The starting design is a 92-residue minibinder that lays its third and fourth helices, and the loops beside them, against a largely helical patch of a DUF2507 domain-containing protein from Bacillus coahuilensis.

Target sequence: MTLKKSSEANEHLHIESSSSFGYELIRDFIMPELLGKHTPELLYWMGKHVARKFPLATFEEVAEFFKEANWGELQIVEDRRSFKIYQLSGPIVERRLQMYSEPSFKLEAGFLAEQYQQHHSVLTECFEQIKKRSEQIHFTVQWDKHDTI

Starting design: SEKERKKRIIKKAKDLLNQIRAIIDASDNVSDEEMEEVRKLALEIIDLLEQLLASVEADFADALKERVQEPDVTAEKIAIILGLVITLLANS

Backbone model:
């Protein structure tokens, strides 16, 4: 990947590209090389583990964590009795979708599932849908209140 | 206690991982026979670590078992992956 420079955009692009590139190397190159064919399943578990390390109670805390972790900008799209849908967007998400053929968002999905599960003590799962035209990810967090843990 | 049980399981897993590392360190090239021993040790580690996983995490354990048996995986990658998993479980 070659960094392009211009006078005014240079400082902004350099700062964002520098931070983004290191993150992308780990998430989109190193982890798939290490974890192989089952990268999605393994990342999902790792995301749950991150959530156990950093338990969060409110959406505002979760959205701030996403921002601080450089995972992207998170918003609630739907909030129902048995599921929630989050929207993930922003420059890092757009770049990963543009630069890599199969970027994984399973780390974020596992994190979201476990945040709900540990806070509410019910079996919770999350799956993602890549929205390529809008360059967004939708996460559906689902639970069944009868599956207490 | 549950903390003591976890510590014993982690210690056993680390001891087995050190056996994998010893095979790697003793060989310029891990032979097919040595690789079979590495996979056997890896599966023993994963069986131990399953005792620390919630029942709903069975898919993770299955994926890990499949990864260590894939034809392209090296002994070094197995050691790195299992070291990471042990570390994450030990610190949770």
């Amino acid at each position: 990947m070659t960094l392009k420079k211009s006078s005014e955009a240079n400082e902004h692009l350099h700062i964002e590209s520098s931070s983004s590139f290191g993150y992308e190397l780990i998430r989109d190159f190193i982890m798939p090389e290490l974890l192989g064919k089952h990268t999605p399943e393994l990342l999902y578990w790792m995301g749950k583990h991150v959530a156990r390390k950093f338990p969060l109670a409110t959406f505002e805390e979760v959205a701030e964590f996403f921002k601080e972790a450089n995972w992207g900008e998170l918003q609630i799209v739907e909030d129902r009795r048995s599921f929630k849908i989050y929207q993930l967007s922003g420059p890092i998400v757009e770049r990963r979708l543009q630069m890599y053929s199969e970027p994984s968002f399973k780390l974020e999905a596992g994190f979201l599932a476990e945040q709900y599960q540990q806070h509410h003590s019910v079996l919770t799962e999350c799956f993602e849908q890549i929205k390529k035209r809008s360059e967004q990810i939708h996460f559906t967090v689902q639970w069944d209140k009868h599956d207490t843990i | 206690s549950e903390k003591e049980r976890k510590k014993r399981i982690i210690k056993k897993a680390k001891d087995l991982l050190n056996q994998i590392r010893a095979i790697i360190d003793a060989s310029d090239n891990v032979s097919d026979e040595e690789m079979e021993e590495v996979r056997k040790l890896a599966l023993e580690i994963i069986d131990l670590l399953e005792q620390l996983l919630a029942s709903v995490e069975a898919d993770f354990a299955d994926a890990l078992k499949e990864r260590v048996q894939e034809p392209d995986v090296t002994a070094e990658k197995i050691a790195i992956i299992l070291g990471l998993v042990i570390t994450l479980l030990a610190n949770s």

The binder's Leu53, Phe60, Val85, Leu88 and Leu89 gather around target Trp45, while its Ile80 and Ile81 cover target Leu34. Polar contacts come from binder residues including Glu57, Glu66 and Arg67. All structures and outcomes here are computed predictions, and none has been measured. Each variant is compared with the template, the best design up to that point.

Glu57Asp shortens a binder loop residue that lies against target Trp45, hydrogen-bonds to it and forms a salt bridge with target Arg52. The predicted effect on binding is null, and the template stays. Aspartate loses the hydrogen bond but pairs with both Lys48 and Arg52 of the target, which may compensate.

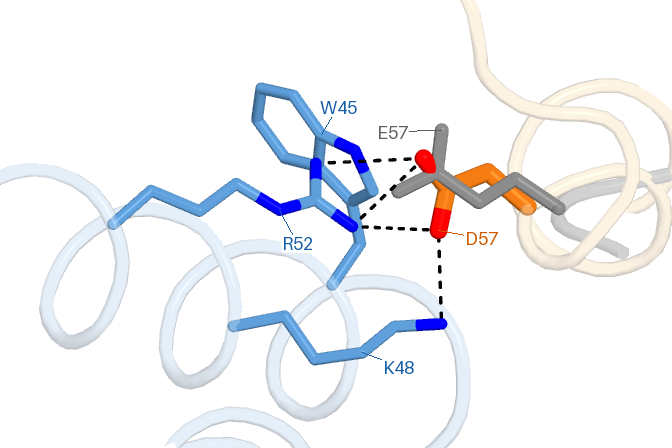
Glu57Asp beside target Trp45, Lys48 and Arg52, with the old side chain in gray, the new one in orange and target residues in blue. Each close-up shows one of several predicted models, with close polar atoms joined by dashes; the description keeps to bonds found in a majority of the models.

Phe60Ile replaces an aromatic ring in helix 3 that rests on target Leu42 and Trp45. The variant is predicted to be strongly affinity-enhancing and becomes the template. Isoleucine touches the same residues, while binder Glu66 gains a salt bridge to target Lys37 and binder Val56 leaves target Leu123. The smaller, branched side chain may let the helix settle more closely, though the contacts hardly explain so large a gain.

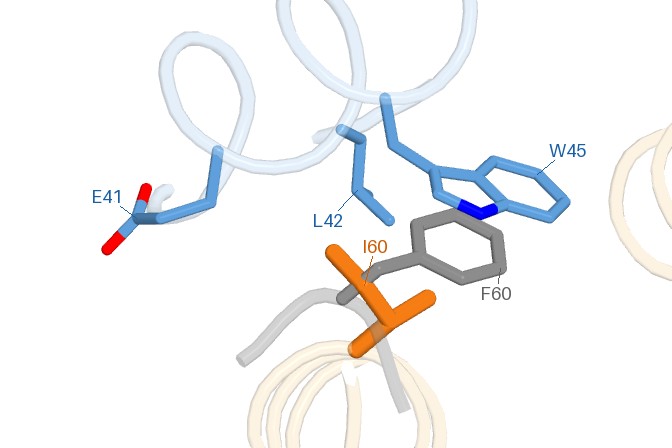
Phe60Ile with target Glu41, Leu42 and Trp45.

Ile60Phe+Glu66Asp restores the ring over target Leu42 and Trp45 and shortens the glutamate that engages target Lys37 and His38. In short, the model expects worse binding, and the pair is dropped. Asp66 holds His38 but loses Lys37. Undoing the favorable isoleucine is a plausible cause, although the aspartate's share cannot be separated.

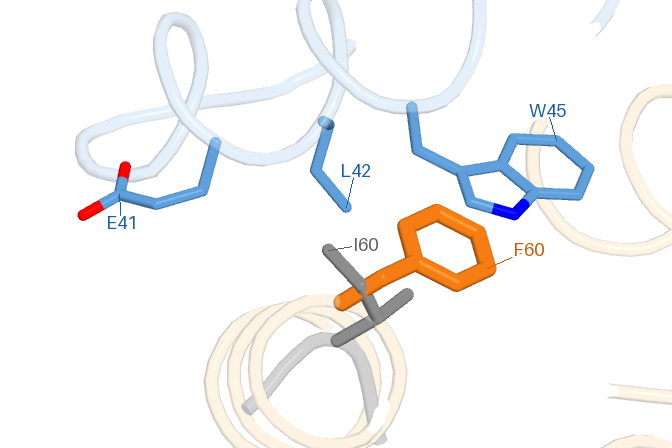
Ile60Phe with target Glu41, Leu42 and Trp45.

Glu66His+Glu70Met removes two binder acids, the first bonded to target Lys37 and His38, the second only grazing Lys37. The computed effect on binding is highly unfavorable. The model cannot place this variant reliably, so its contacts are unknown. Losing negative charge beside a lysine and a histidine could be responsible, but neither substitution is isolated.

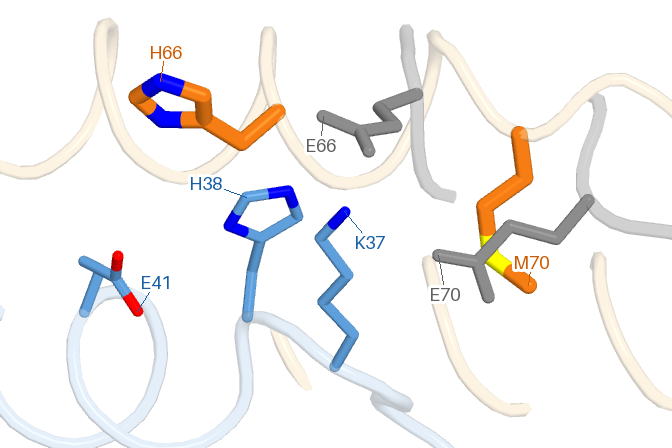
Glu66His+Glu70Met overlaid on the template's pose, near target Lys37, His38 and Glu41.

Leu89Arg puts a charge at a helix 4 position that contacts target Trp45. This variant is modelled as affinity-lowering and is set aside. Arginine only brushes target Trp45 and His49, suggesting that a long, charged side chain covers the indole ring less well than a compact hydrophobic one.

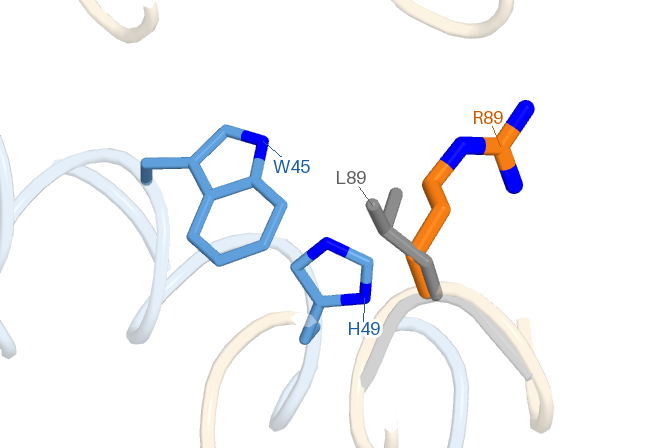
Leu89Arg with target Trp45 and His49.

Ala63Ile enlarges a small helix 3 residue that sits against target His38. The forecast is essentially no change in binding, so alanine stays. Isoleucine also reaches target Glu41 and Leu42. There appears to be room here, but filling it brings no clear benefit.

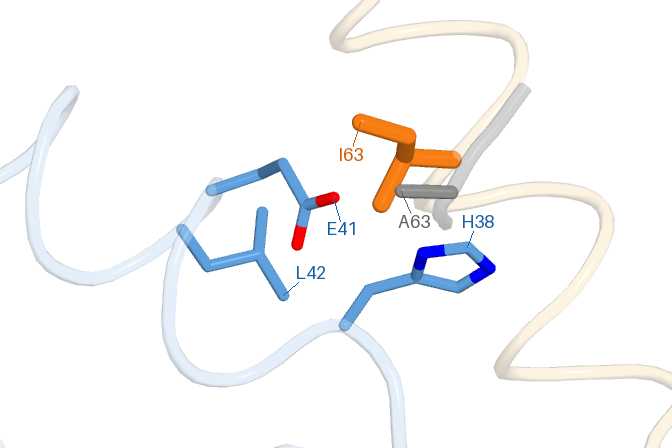
Ala63Ile with target His38, Glu41 and Leu42.

Leu53Gly removes a loop side chain that leans on target Trp45. Its predicted effect on binding is negligible, and the template is unchanged. Glycine makes no lasting contact, and the neighboring interactions shift: binder Ser55 forms a backbone hydrogen bond with Trp45, binder Glu57 trades target Arg52 for Lys48, and binder Ile60 leaves target Leu42. The loop seems able to offset the loss by rearranging.

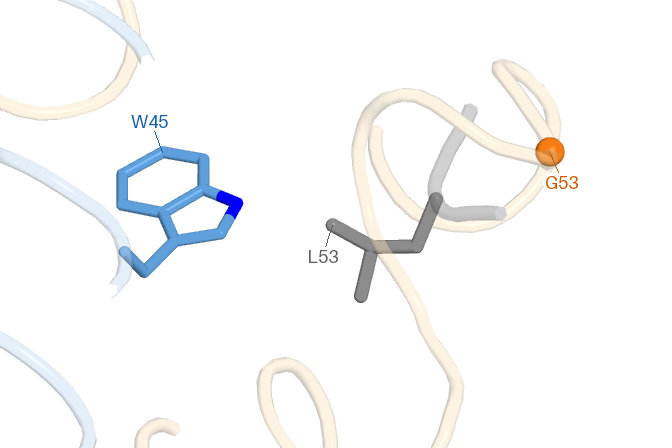
Leu53Gly with target Trp45.

Glu66Asp+Leu89Val shortens both the acid that engages target Lys37 and His38 and the leucine on target Trp45. The variant is predicted to be affinity-enhancing and becomes the template. Asp66 gives up the Lys37 salt bridge while keeping its hydrogen bond to His38, and Val89 stays on Trp45. That salt bridge therefore looks dispensable. Shorter side chains may fit more neatly, but neither can be credited alone.

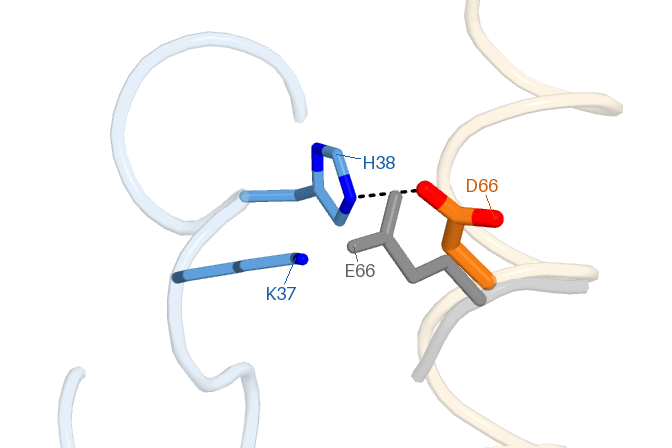
Glu66Asp with target Lys37 and His38.

Leu88Arg alters a helix 4 residue that nestles among target Trp45, Met46 and His49 and makes a backbone hydrogen bond with His49. The prediction, in brief, is much worse binding, so leucine stays. Arginine still touches Trp45 and His49, but it loses Met46 and the hydrogen bond and brings its charge close to target Arg52. Binder Leu84 also leaves Met46, and binder Ser92 loses its bond to His49. Disrupted hydrophobic packing, compounded by repulsion, is the likely explanation.

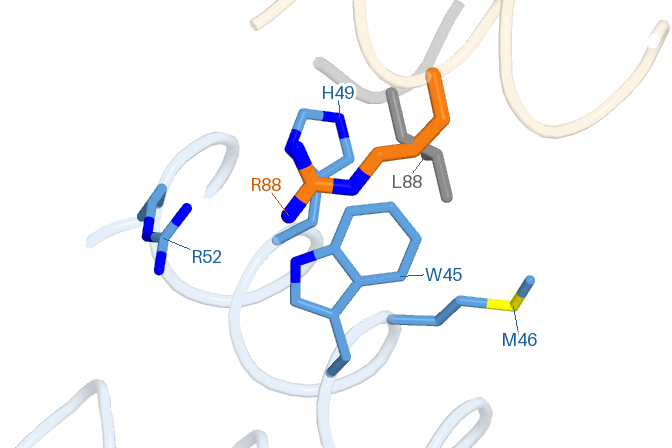
Leu88Arg with target Trp45, Met46, His49 and Arg52.

Glu57Asp is next applied to the current template, where the glutamate still bonds to target Trp45 and Arg52. The computed effect on binding is unfavorable, and glutamate is retained. Aspartate again loses the Trp45 hydrogen bond, but now pairs only with target Lys48, and binder Leu88 slips off target Met46. This less complete compensation may explain why a previously neutral substitution now carries a cost.

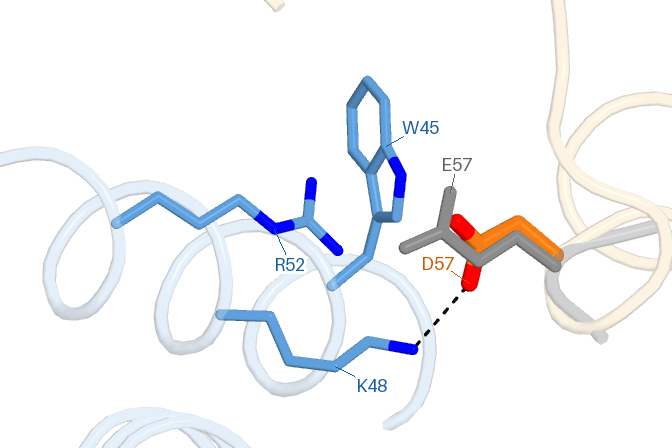
Glu57Asp with target Trp45, Lys48 and Arg52.

Glu37Arg reverses a charge on the binder's helix 2, at a position with no persistent target contact. The variant is modelled as affinity-enhancing and becomes the template. Arginine makes no lasting contact either, so the interface does not explain the gain. An indirect effect on the binder's fold or overall charge is possible.

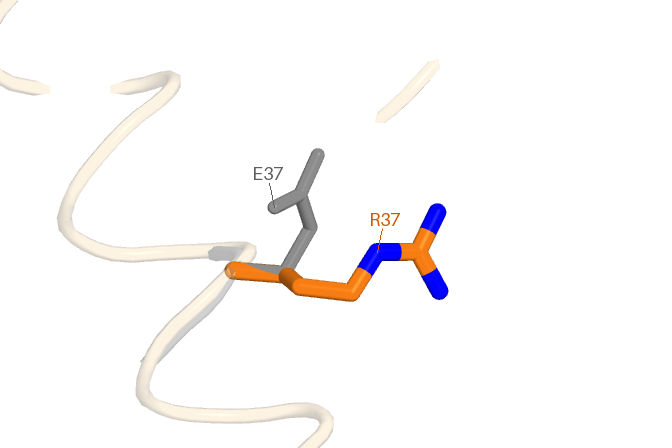
Glu37Arg on the binder, with no target residue near enough to be drawn.

Val85Gly+Leu88Val trims two helix 4 residues that contact target Trp45, with Leu88 also engaging target His49. Put briefly, far worse binding is expected, and the pair is discarded. No dependable pose emerges. The substitutions remove hydrophobic bulk and glycine tends to weaken helices, so either or both could be responsible.

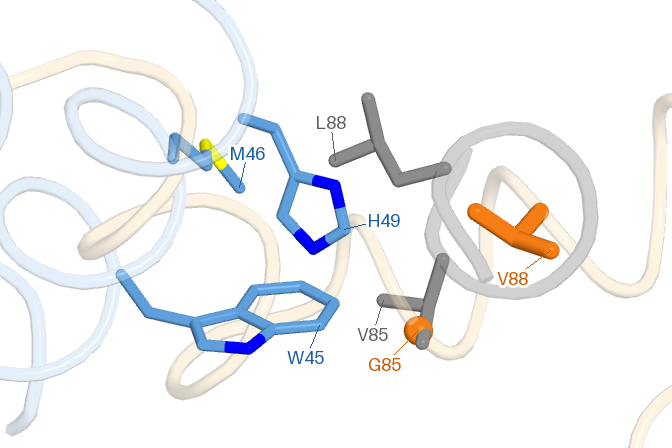
Val85Gly+Leu88Val overlaid on the template's pose, near target Trp45, Met46 and His49.

Leu88Gln places a neutral, polar side chain of similar size at the position contacting target Trp45 and His49. The predicted effect on binding is strongly unfavorable. Glutamine touches both residues, but the backbone hydrogen bond disappears and binder Leu84 again leaves target Met46, while binder Lys77 gains a salt bridge to target Glu33. Since no charge is introduced, repulsion alone is unlikely to explain this position's sensitivity, and it appears to need a nonpolar residue.

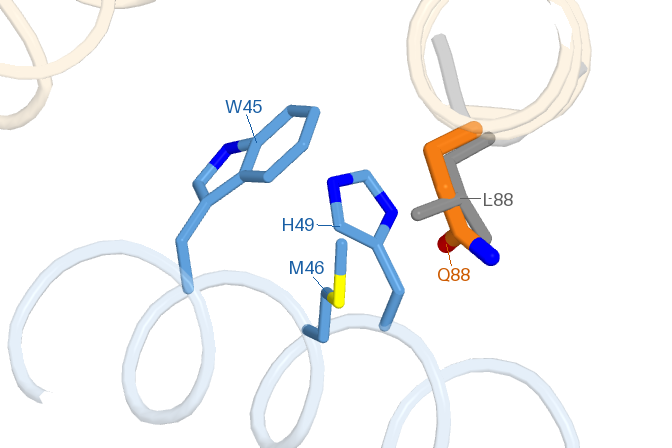
Leu88Gln with target Trp45, Met46 and His49.

Ile81Met+Leu88Trp changes the isoleucine on target Leu34 and enlarges the leucine on target Trp45 and His49. The model classes the variant as sharply affinity-lowering, and it is not kept. Met81 extends to target Leu35. Trp88 contacts target Met46, His49 and Val50 but loses Trp45 and the backbone hydrogen bond, and binder Leu53 also leaves Trp45. The ring may be too large to sit as leucine does, although methionine could contribute.

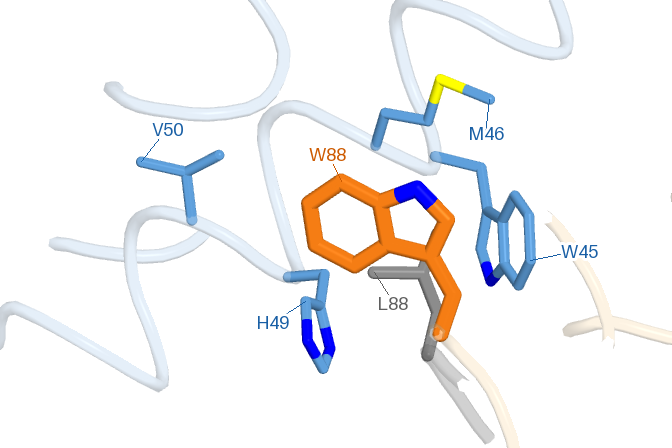
Leu88Trp with target Trp45, Met46, His49 and Val50.

Arg67Leu replaces a helix 3 arginine that hydrogen-bonds to the backbone of target Glu33, Leu34 and Leu35 and lies against target Leu35 and Gly36. The upshot is much worse predicted binding, so arginine stays. Leucine keeps only the contact with Leu35. Arginine probably caps the carbonyls exposed at the end of this target helix, which a hydrocarbon side chain cannot do. Binder Lys77 takes up bonds to the Glu33 and Leu34 backbone, apparently without making up the loss.

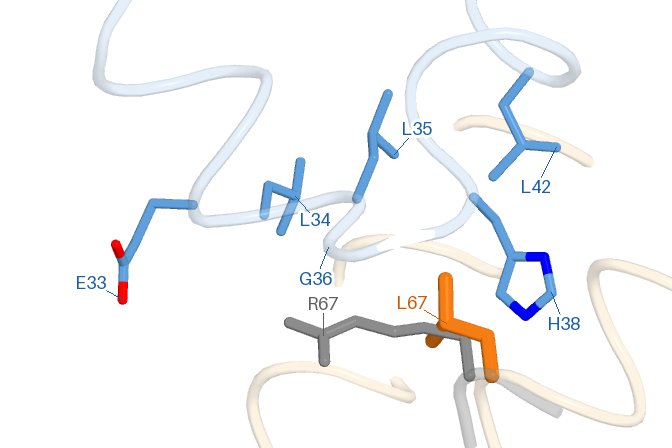
Arg67Leu with target Glu33, Leu34, Leu35, Gly36, His38 and Leu42.

Glu57Asn+Leu88Tyr neutralizes the acid bonded to target Trp45 and Arg52 and puts a ring in place of the leucine on target Trp45 and His49. The computed effect on binding is very unfavorable, and the template stands. Asn57 has no stable contact, and Tyr88 touches target Trp45, Met46 and His49 without the backbone hydrogen bond. Binder Leu53 and Val89 leave Trp45, and binder Leu84 leaves Met46. The ring may pry this cluster apart, but its effect cannot be separated from the lost salt bridge.

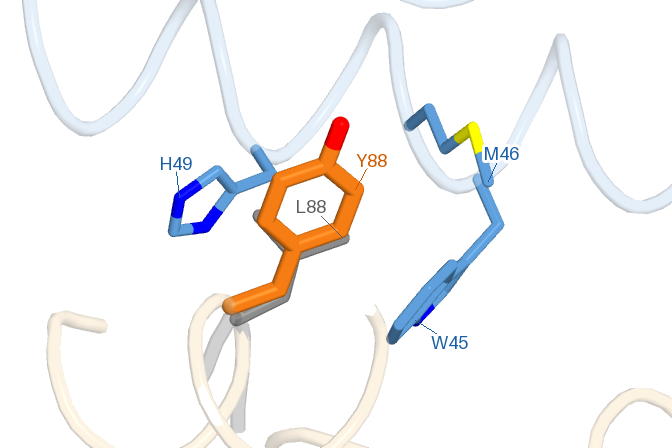
Leu88Tyr with target Trp45, Met46 and His49.

Asp66Glu+Glu70Gln lengthens the acid bonded to target His38 and neutralizes the one that skims target Lys37. The variant is predicted to be strongly affinity-lowering and is not adopted. Glu66 keeps His38 and regains the Lys37 salt bridge, Gln70 still skims Lys37, and binder Lys77 loses contact with target Leu34. These modest shifts do not account for so large a drop. Both variants that remove Glu70 fare poorly, hinting that its charge matters, but both also alter position 66.

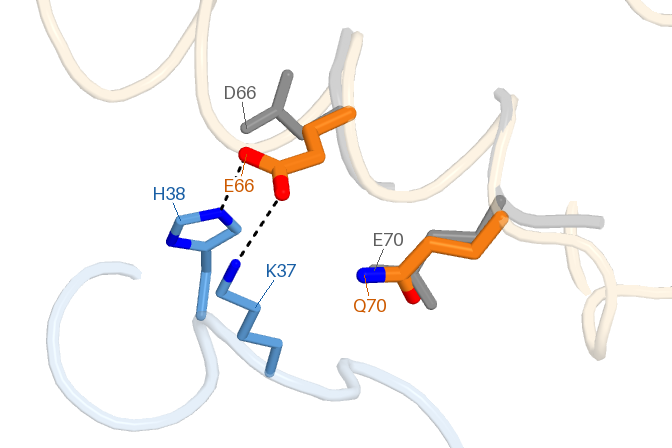
Asp66Glu+Glu70Gln with target Lys37 and His38.

The best design overall carries Glu37Arg+Phe60Ile+Glu66Asp+Leu89Val. It is predicted to bind far better than the starting design, and its interface is modelled with confidence.

Final design: SEKERKKRIIKKAKDLLNQIRAIIDASDNVSDEEMERVRKLALEIIDLLEQLLASVEADIADALKDRVQEPDVTAEKIAIILGLVITLVANS

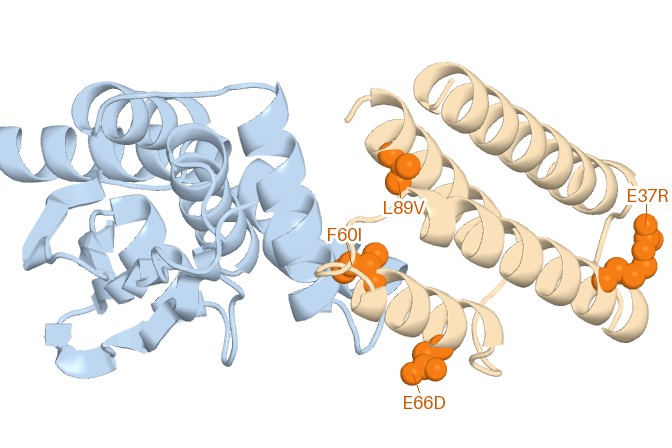
The final complex, with the target in pale blue, the binder in pale orange and the side chains that differ from the start as orange spheres.

The predictions favor a binder that surrounds target Trp45 and neighboring Leu42, Met46 and His49 with moderately sized aliphatic side chains. On the binder, this means isoleucine over phenylalanine at position 60, valine or leucine over arginine at 89, and leucine at 88, supported by Leu84 and Val85. Charged or polar residues at 88 are best avoided, and aromatic or smaller ones also fare poorly, though only in paired substitutions. Binder Ile80 and Ile81 supply further hydrophobic cover over target Leu34.

Around this core, the predictions favor binder Arg67 to hydrogen-bond with the backbone of target Glu33 to Leu35, Glu57 to reach target Trp45 and Arg52, and an acid at 66, aspartate in the best design, facing target His38. Keeping binder Glu70 is prudent, and Arg37 is favored for reasons the contacts do not reveal. Binder positions 53 and 63 tolerate the changes tried, and extra contacts or salt bridges do not by themselves improve predicted binding.